# Reading edits at a minibinder–toxin interface

The starting design is a 63-residue minibinder that lays two helices against its target, a bacterial addiction module toxin of the RelE/StbE family.

Target sequence: MVRINWTDQAVYDLKEIADFISKDSVKYARFQVKRLKTRTDILKTNPFSGQNTDFFNDKTIRQLTEGSYIIIYKIINESRIDILTVHHTARNLNKRNLGL

Starting design: MSEEEEEEELEELRLKMIEAALDVYIEMLEKGVDREKAHEIFRAMVKAFREILRELREAARRQ

The two are predicted to dock like this:
Amino acid sequence: MVRINWTDQAVYDLKEIADFISKDSVKYARFQVKRLKTRTDILKTNPFSGQNTDFFNDKTIRQLTEGSYIIIYKIINESRIDILTVHHTARNLNKRNLGL
Amino acid sequence: MSEEEEEEELEELRLKMIEAALDVYIEMLEKGVDREKAHEIFRAMVKAFREILRELREAARRQ
């Protein structure tokens, strides 16, 4: 079974999303974070179900869309997927350090 | 190889601990903890997890 690990960057991205939403609704902030995390569950059985990203020219880096957010992940090996970052589709995408 | 696998397992544990800190952070906000206080507690949890992992890494190297 493929394991999904959330990198530091991805967790801090979720925290920033929760902070932004919680100014209006803490309940919706929890719901949105849960929805984003649950969206990645399909990768445990279907790691290639996301779309290839054009930015990295690397077929192991892919993306999922959930509402207004994009989840970028990397297939590390047959047993591990790392969630690299989550960002809002309305913001300009800047290249990030997608470290370990 | 075994040494590298142990280091990877510790890194995976670190990532899971930080993810759990986020879950606790959101719960604090839902239970009415002040946002600045919840933020401080989140940072303290991340710092504590780094210290715990340092100790686990030292214990693993003694094998």
């Amino acid at each position: 079974m493929v394991r999904i690990n959330w990198t530091d960057q991805a967790v801090y991205d979720l925290k920033e999303i929760a902070d932004f939403i919680s100014k209006d609704s803490v309940k919706y902030a929890r719901f949105q974070v849960k929805r984003l995390k649950t969206r990645t569950d399909i990768l445990k059985t279907n790691p290639f179900s996301g779309q290839n990203t054009d930015f990295f020219n690397d077929k192991t880096i892919r993306q999922l869309t959930e509402g207004s957010y994009i989840i970028i992940y990397k297939i590390i090996n047959e047993s591990r997927i790392d969630i690299l970052t989550v960002h809002h589709t309305a913001r300009n995408l800047n290249k990030r350090n997608l470290g370990l | 190889m075994s040494e590298e696998e142990e280091e990877e397992e510790l890194e995976e544990l670190r990532l899971k601990m930080i993810e759990a800190a986020l879950d606790v952070y959101i719960e604090m906000l839902e239970k009415g903890v002040d946002r600045e206080k919840a933020h401080e507690i989140f940072r303290a949890m991340v710092k504590a997890f780094r210290e715990i992992l340092r100790e686990l890494r030292e214990a693993a190297r003694r094998q």

Structures and binding changes alike come from computation, not measurement.

The binder's first helix makes most of the contacts. I18, L22, Y25, I26 and L29 pack along the target's helical surface, while R14, E19, D23 and E30 form salt bridges. The second helix contributes R35, H39 and F42. Residues belong to the binder unless assigned to the target. Each mutant is built on and compared with the baseline, the best design so far.

## L22F, R35M and R50T

L22 packs against the target's L14 and K15, R35 hydrogen-bonds to its S22, and R50 has no steady partner. Do these edits impair binding?

Prediction: Yes, severely. No reliable pose emerges. Phenylalanine may crowd the leucine's site, but the three effects cannot be separated here.

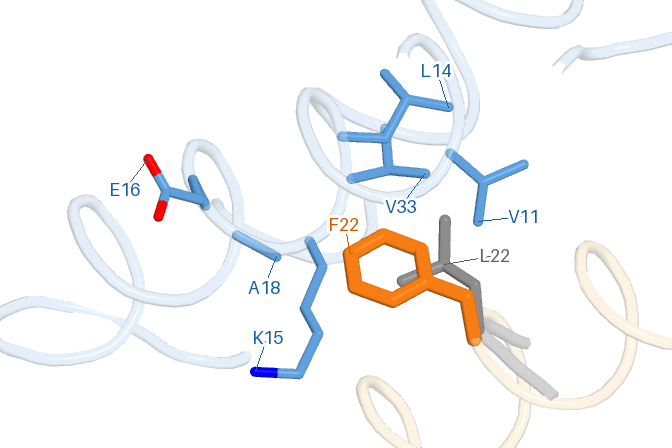
L22F overlaid on the baseline pose near target L14 and K15, with the old side chain gray, the new one orange and target residues blue. In every panel, a dashed line is a polar contact in that particular model; the text counts only contacts that most of the models share.

## Y25L

Y25 rests on the target's K15 and D19 and hydrogen-bonds to the latter. Does the leucine mutant lose affinity?

Prediction: No, affinity is preserved. Leucine keeps the K15 contact, and H39 now packs on the target's D19, although R35 loses its hydrogen bond and R43 nears the like-charged target K15. The tyrosine hydroxyl seems dispensable. Y25 stays.

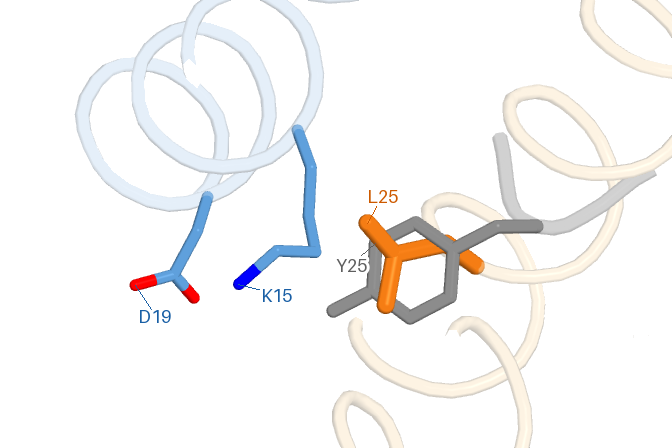
Y25L beside target K15 and D19.

## Y25Q

Glutamine replaces the same ring over the target's K15 and D19. Is this positive, negative or null for affinity?

Prediction: Negative, most likely, and the pose is uncertain. Since leucine is tolerated, nonpolar packing against the lysine's hydrocarbon stem probably matters more than hydrogen bonding.

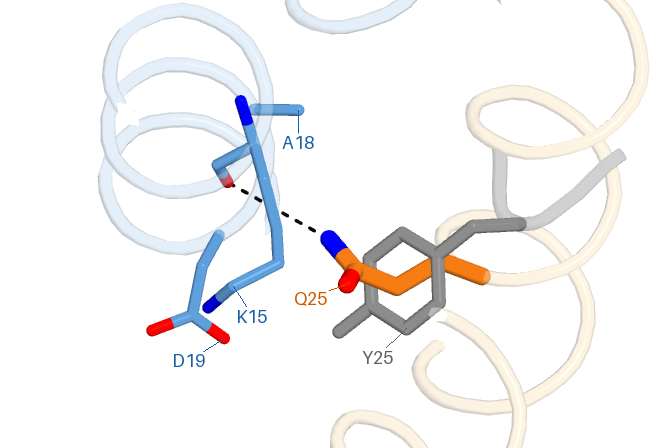
Y25Q with target K15, A18 and D19.

## L22Q

L22, lying against the target's L14 and K15, becomes glutamine. Which binds more tightly, mutant or baseline?

Prediction: The baseline, by far. The mutant has no dependable pose, plausibly because burying an amide on this nonpolar patch costs it hydrogen bonds to water.

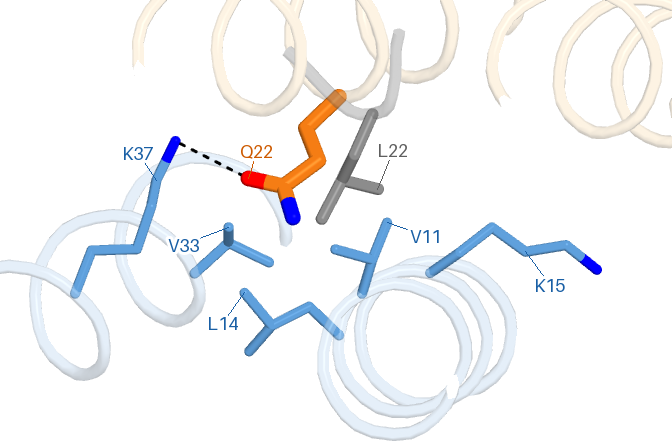
L22Q among target V11, L14 and K15.

## E7F, M17L and I26K

E7 and M17 have no stable target contacts, while I26 nestles against the target's A18, R30 and V33. Does this mutant hold on more tightly?

Prediction: Seemingly not; its grip loosens sharply, and its placement is unclear. Lysine is the main suspect, bringing positive charge to a largely nonpolar site beside an arginine.

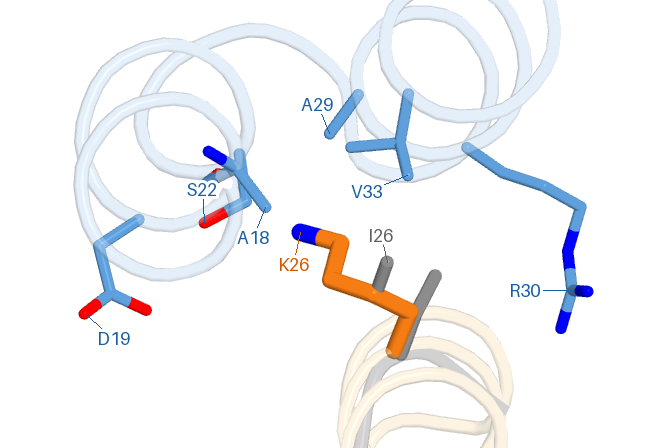
I26K overlaid on the baseline pose near target A18, R30 and V33.

## Y25V, E27I and F42L

Y25 covers the target's K15 and D19, E27 grazes its R30, and F42 leans on its Y12 and K15. Do the edits make association less stable?

Prediction: Yes, and no trustworthy pose remains. Shrinking both rings may leave the target's K15 poorly covered.

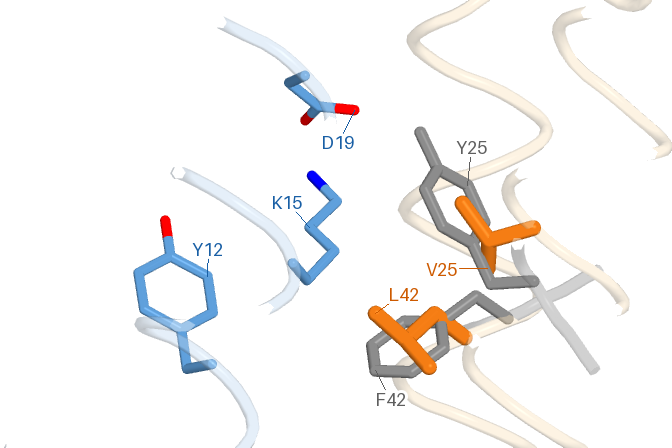
F42L and Y25V around target Y12, K15 and D19.

## R14L, Y25R and E27L

R14 pairs with the target's D8, Y25 lies on its K15 and D19, and E27 brushes its R30. Do these edits impair binding?

Prediction: Yes, greatly, leaving the pose unresolved. Removing a salt bridge and putting arginine beside the target's K15 could both contribute.

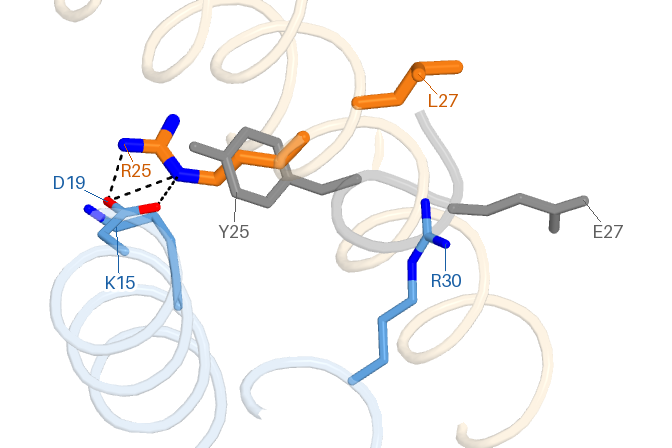
Y25R and E27L with target K15, D19 and R30.

## F42H

F42 touches the target's Y12 and K15. Does the histidine mutant lose affinity?

Prediction: No, it is about unchanged. Histidine touches only K15, and Y25 stops packing on the target's D19. A smaller, more polar ring apparently suffices, but without a gain F42 stays.

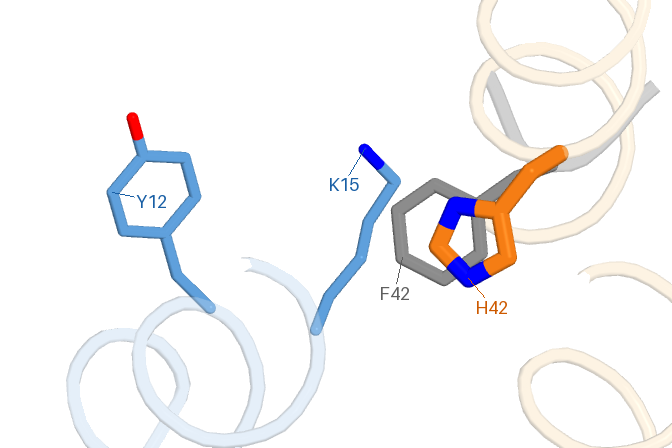
F42H next to target Y12 and K15.

## R35M

R35, on the second helix, hydrogen-bonds to the target's S22. Is methionine here positive, negative or null for affinity?

Prediction: Strongly positive, most likely. Methionine only skims the target's D19 and S22, so contacts do not explain the gain. Shedding a positive charge near the target's K23 might help. The result also shifts suspicion in the first mutant toward L22F or R50T. R35M joins the baseline.

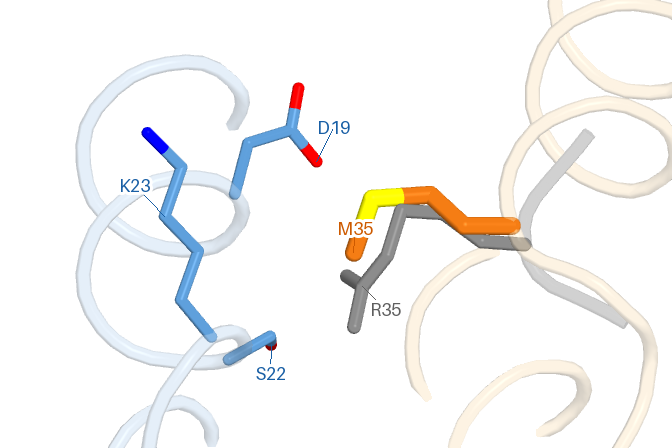
R35M near target D19, S22 and K23.

## I18G, Y25F and I26F

I18 meets the target's V11, Y25 its K15 and D19, and I26 its A18, R30 and V33. Which binds more tightly, mutant or baseline?

Prediction: The baseline, by a wide margin; the mutant cannot be placed reliably. Glycine removes packing and tends to weaken helices, while a ring at 26 may be too bulky.

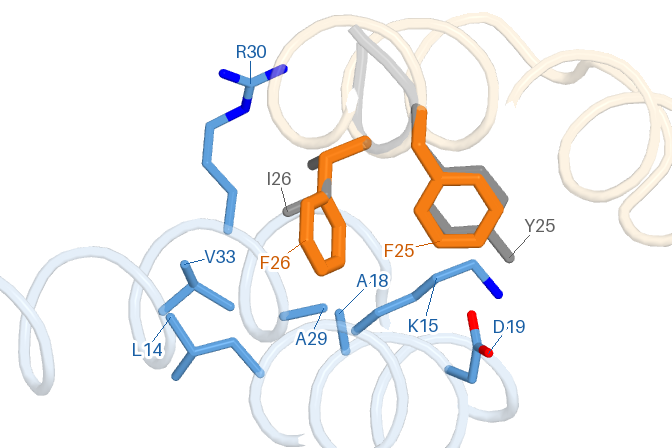
I26F and Y25F overlaid on the baseline pose near target K15, A18, D19 and V33.

## E8Q, R14Y and R50V

In the current baseline, E8 forms a salt bridge with the target's R3, and R14 and R50 both pair with its D8. Does this mutant hold on more tightly?

Prediction: Seemingly not; its grip is far weaker and its pose doubtful. Neutralizing all three charged partners together is a likely cause.

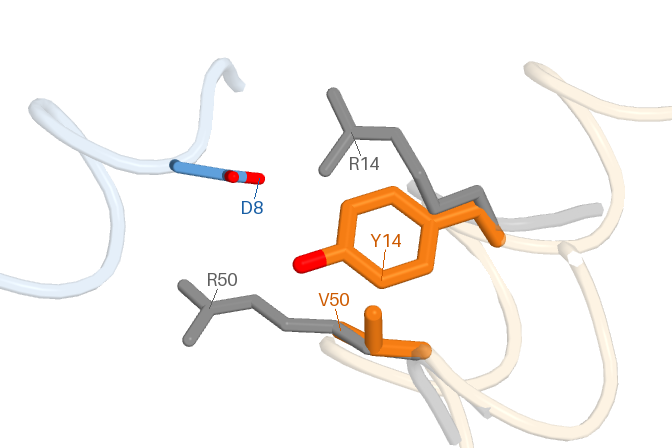
R14Y and R50V overlaid on the baseline pose beside target D8.

## I26M

I26 fits against the target's A18, R30 and V33. Does methionine make association less stable?

Prediction: Yes, much less. Methionine trades the target's V33 for its A29, and E19 loses its salt bridge to the target's K37. In this setting, the unbranched side chain may disturb the neighboring fit.

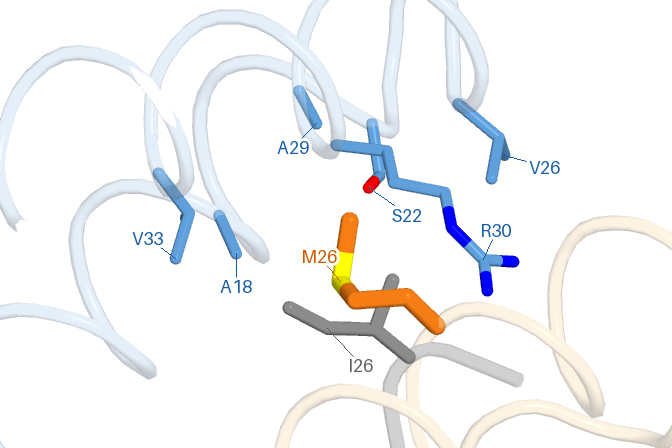
I26M among target A18, A29, R30 and V33.

## E27D

E27 now forms a salt bridge with the target's R30. Does shortening it to aspartate impair binding?

Prediction: Yes, badly. The bridge survives, so contacts offer no explanation. Aspartate's shorter reach or lower helix propensity may be responsible.

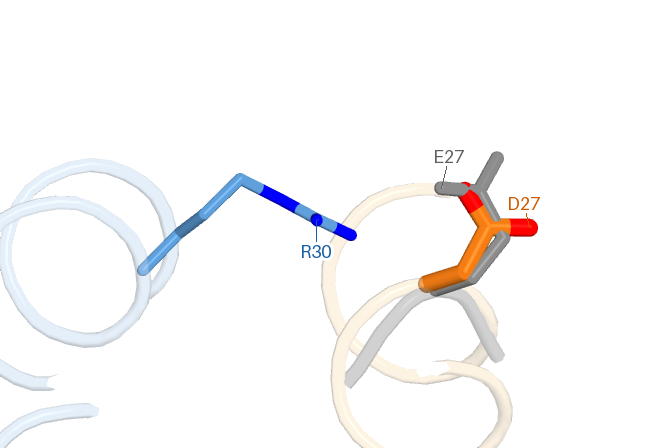
E27D facing target R30.

## E19W, E27Q and E30N

E19 pairs with the target's K37. E27 and E30 pair with its R30, and E30 also touches its V26. Does this mutant lose affinity?

Prediction: Yes, a great deal. Tryptophan packs on the target's W6, V11, L14 and K37, and L15 reaches its W6. But all three salt bridges vanish, as does D23's. The added packing apparently cannot compensate.

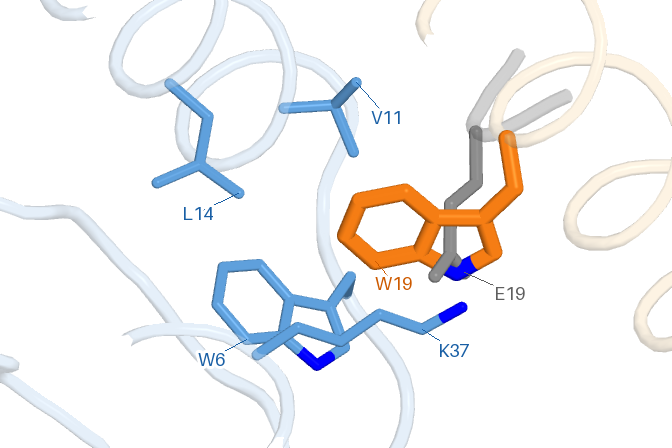
E19W with target W6, V11, L14 and K37.

## E12N, D23E and E27I

E12 just reaches the target's R3, while D23 and E27 pair with its K37 and R30, respectively. Are these edits positive, negative or null for affinity?

Prediction: Strongly negative, most likely, with no credible pose. Isoleucine cannot form a salt bridge, and the longer acid at 23 may be misaligned; neither effect is isolated.

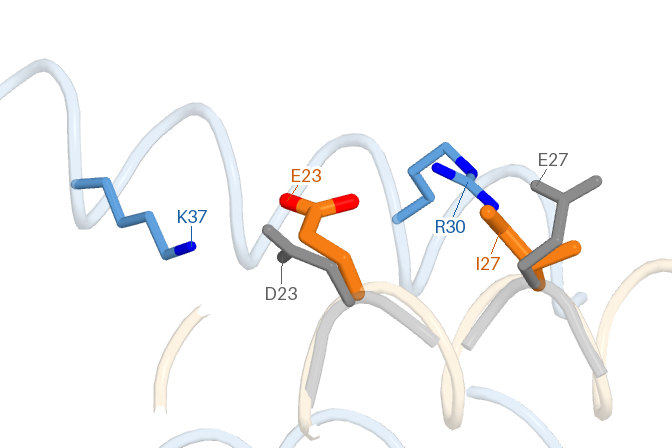
D23E and E27I overlaid on the baseline pose near target R30 and K37.

## E8Q, D23L and L29A

E8 and D23 pair with the target's R3 and K37, respectively, and L29 rests on its V26. Which binds more tightly, mutant or baseline?

Prediction: The baseline, by far. The mutant finds no settled pose, perhaps because it gives up two charge pairs and nonpolar bulk at once.

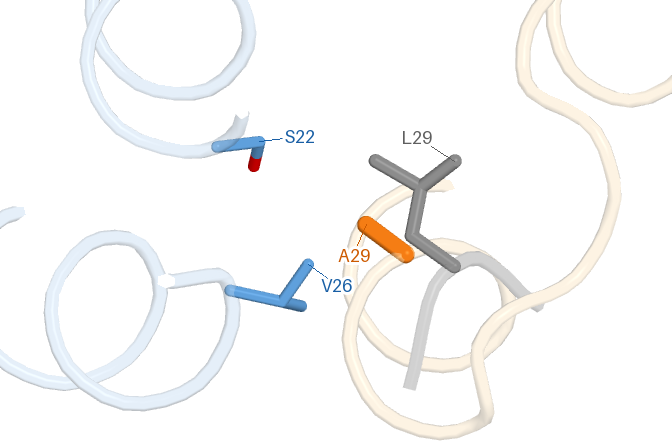
L29A overlaid on the baseline pose near target S22 and V26.

## E12M, L15F and I26M

E12 grazes the target's R3, L15 lies on its N5 and T7, and I26 contacts its A18, R30 and V33. Does this mutant hold on more tightly?

Prediction: Seemingly yes. M12 packs across the target's strand residues R3, N5 and R80, while F15 covers its N5, W6, T7 and D8. M26 again trades target V33 for A29. E11 gains a bridge to target R80 and I18 reaches target D8, though E8 leaves target R3 and E30 leaves target V26.

Because I26M alone is predicted to hurt, the broader packing at 12 and 15 probably supplies the gain, though their shares are unknown. All three edits join the baseline.

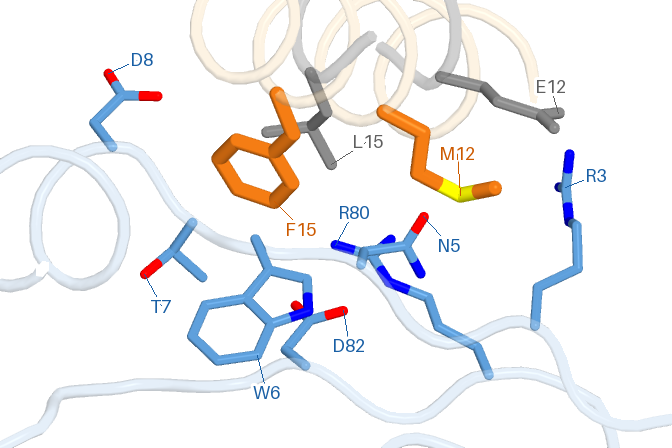
L15F and E12M against target R3, N5, W6, T7, D8 and R80.

## E19D

E19 touches the target's W6 and forms a salt bridge with its K37. Does aspartate make association less stable?

Prediction: No, stability is about the same. Aspartate keeps the bridge and packs on target V11 instead, while R14 adds packing on target D8. Charge seems to matter more than length here. E19 stays.

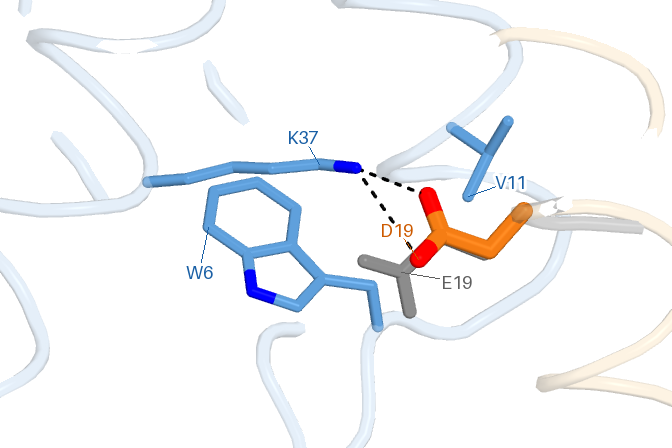
E19D with target W6, V11 and K37.

## F15N, M35R and V46M

F15 spans the target's N5 through D8, M35 skims its D19 and S22, and V46 brushes its Y12. Do these edits impair binding?

Prediction: Yes, and the pose shifts. Asparagine only grazes target I4, R35 pairs with target D19, and M46 packs on target V11. R14 gains hydrogen bonds, but E8 and E11 lose their bridges to target R80, with E11 switching to target R3. Losing the ring and restoring the arginine may both cost affinity.

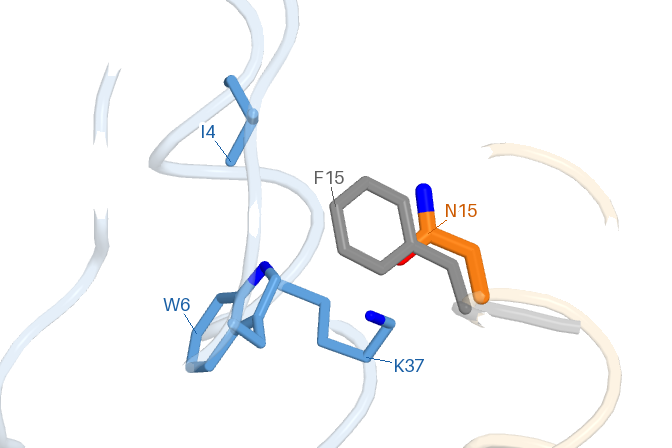
F15N near target I4, W6 and K37, with the old binder overlaid on the new pose.

## The resulting design

The best design carries E12M, L15F, I26M and R35M. It has a confidently modelled interface and is predicted to bind far better than the start.

Final design: MSEEEEEEELEMLRFKMIEAALDVYMEMLEKGVDMEKAHEIFRAMVKAFREILRELREAARRQ

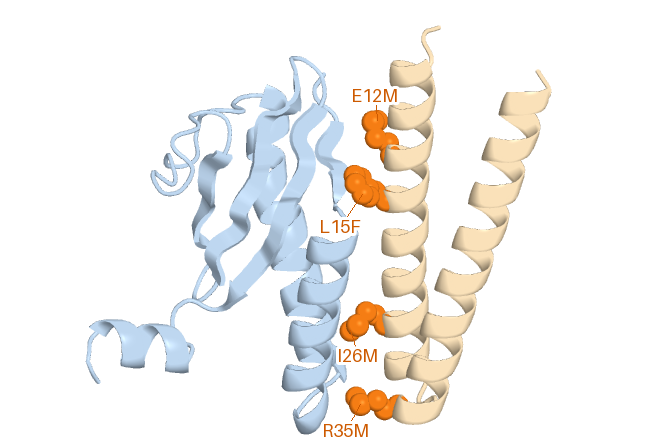
The final complex, with the target pale blue, the binder pale orange and side chains changed from the start as orange spheres.

## What this target wants

The predictions favor a nonpolar stripe along the first helix: I18, leucine at 22 against the target's L14 and K15, tyrosine or leucine at 25, and L29. Methionine at 12 and phenylalanine at 15, tested together, extend it onto the target's strands and adjoining loop. Position 26 suits isoleucine, with methionine succeeding only alongside that pair. On the second helix, methionine is favored over arginine at 35, and either phenylalanine or histidine serves at 42.

Around this stripe, the predictions favor complementary charges: R14 for the target's D8, acids at 19 and 23 for its K37, glutamates at 27 and 30 for its R30, and acids near the binder's N-terminus for its R3 and R80. They argue against glutamine at 22 or 25, aspartate at 27, and removing several salt bridges at once, even in exchange for more packing.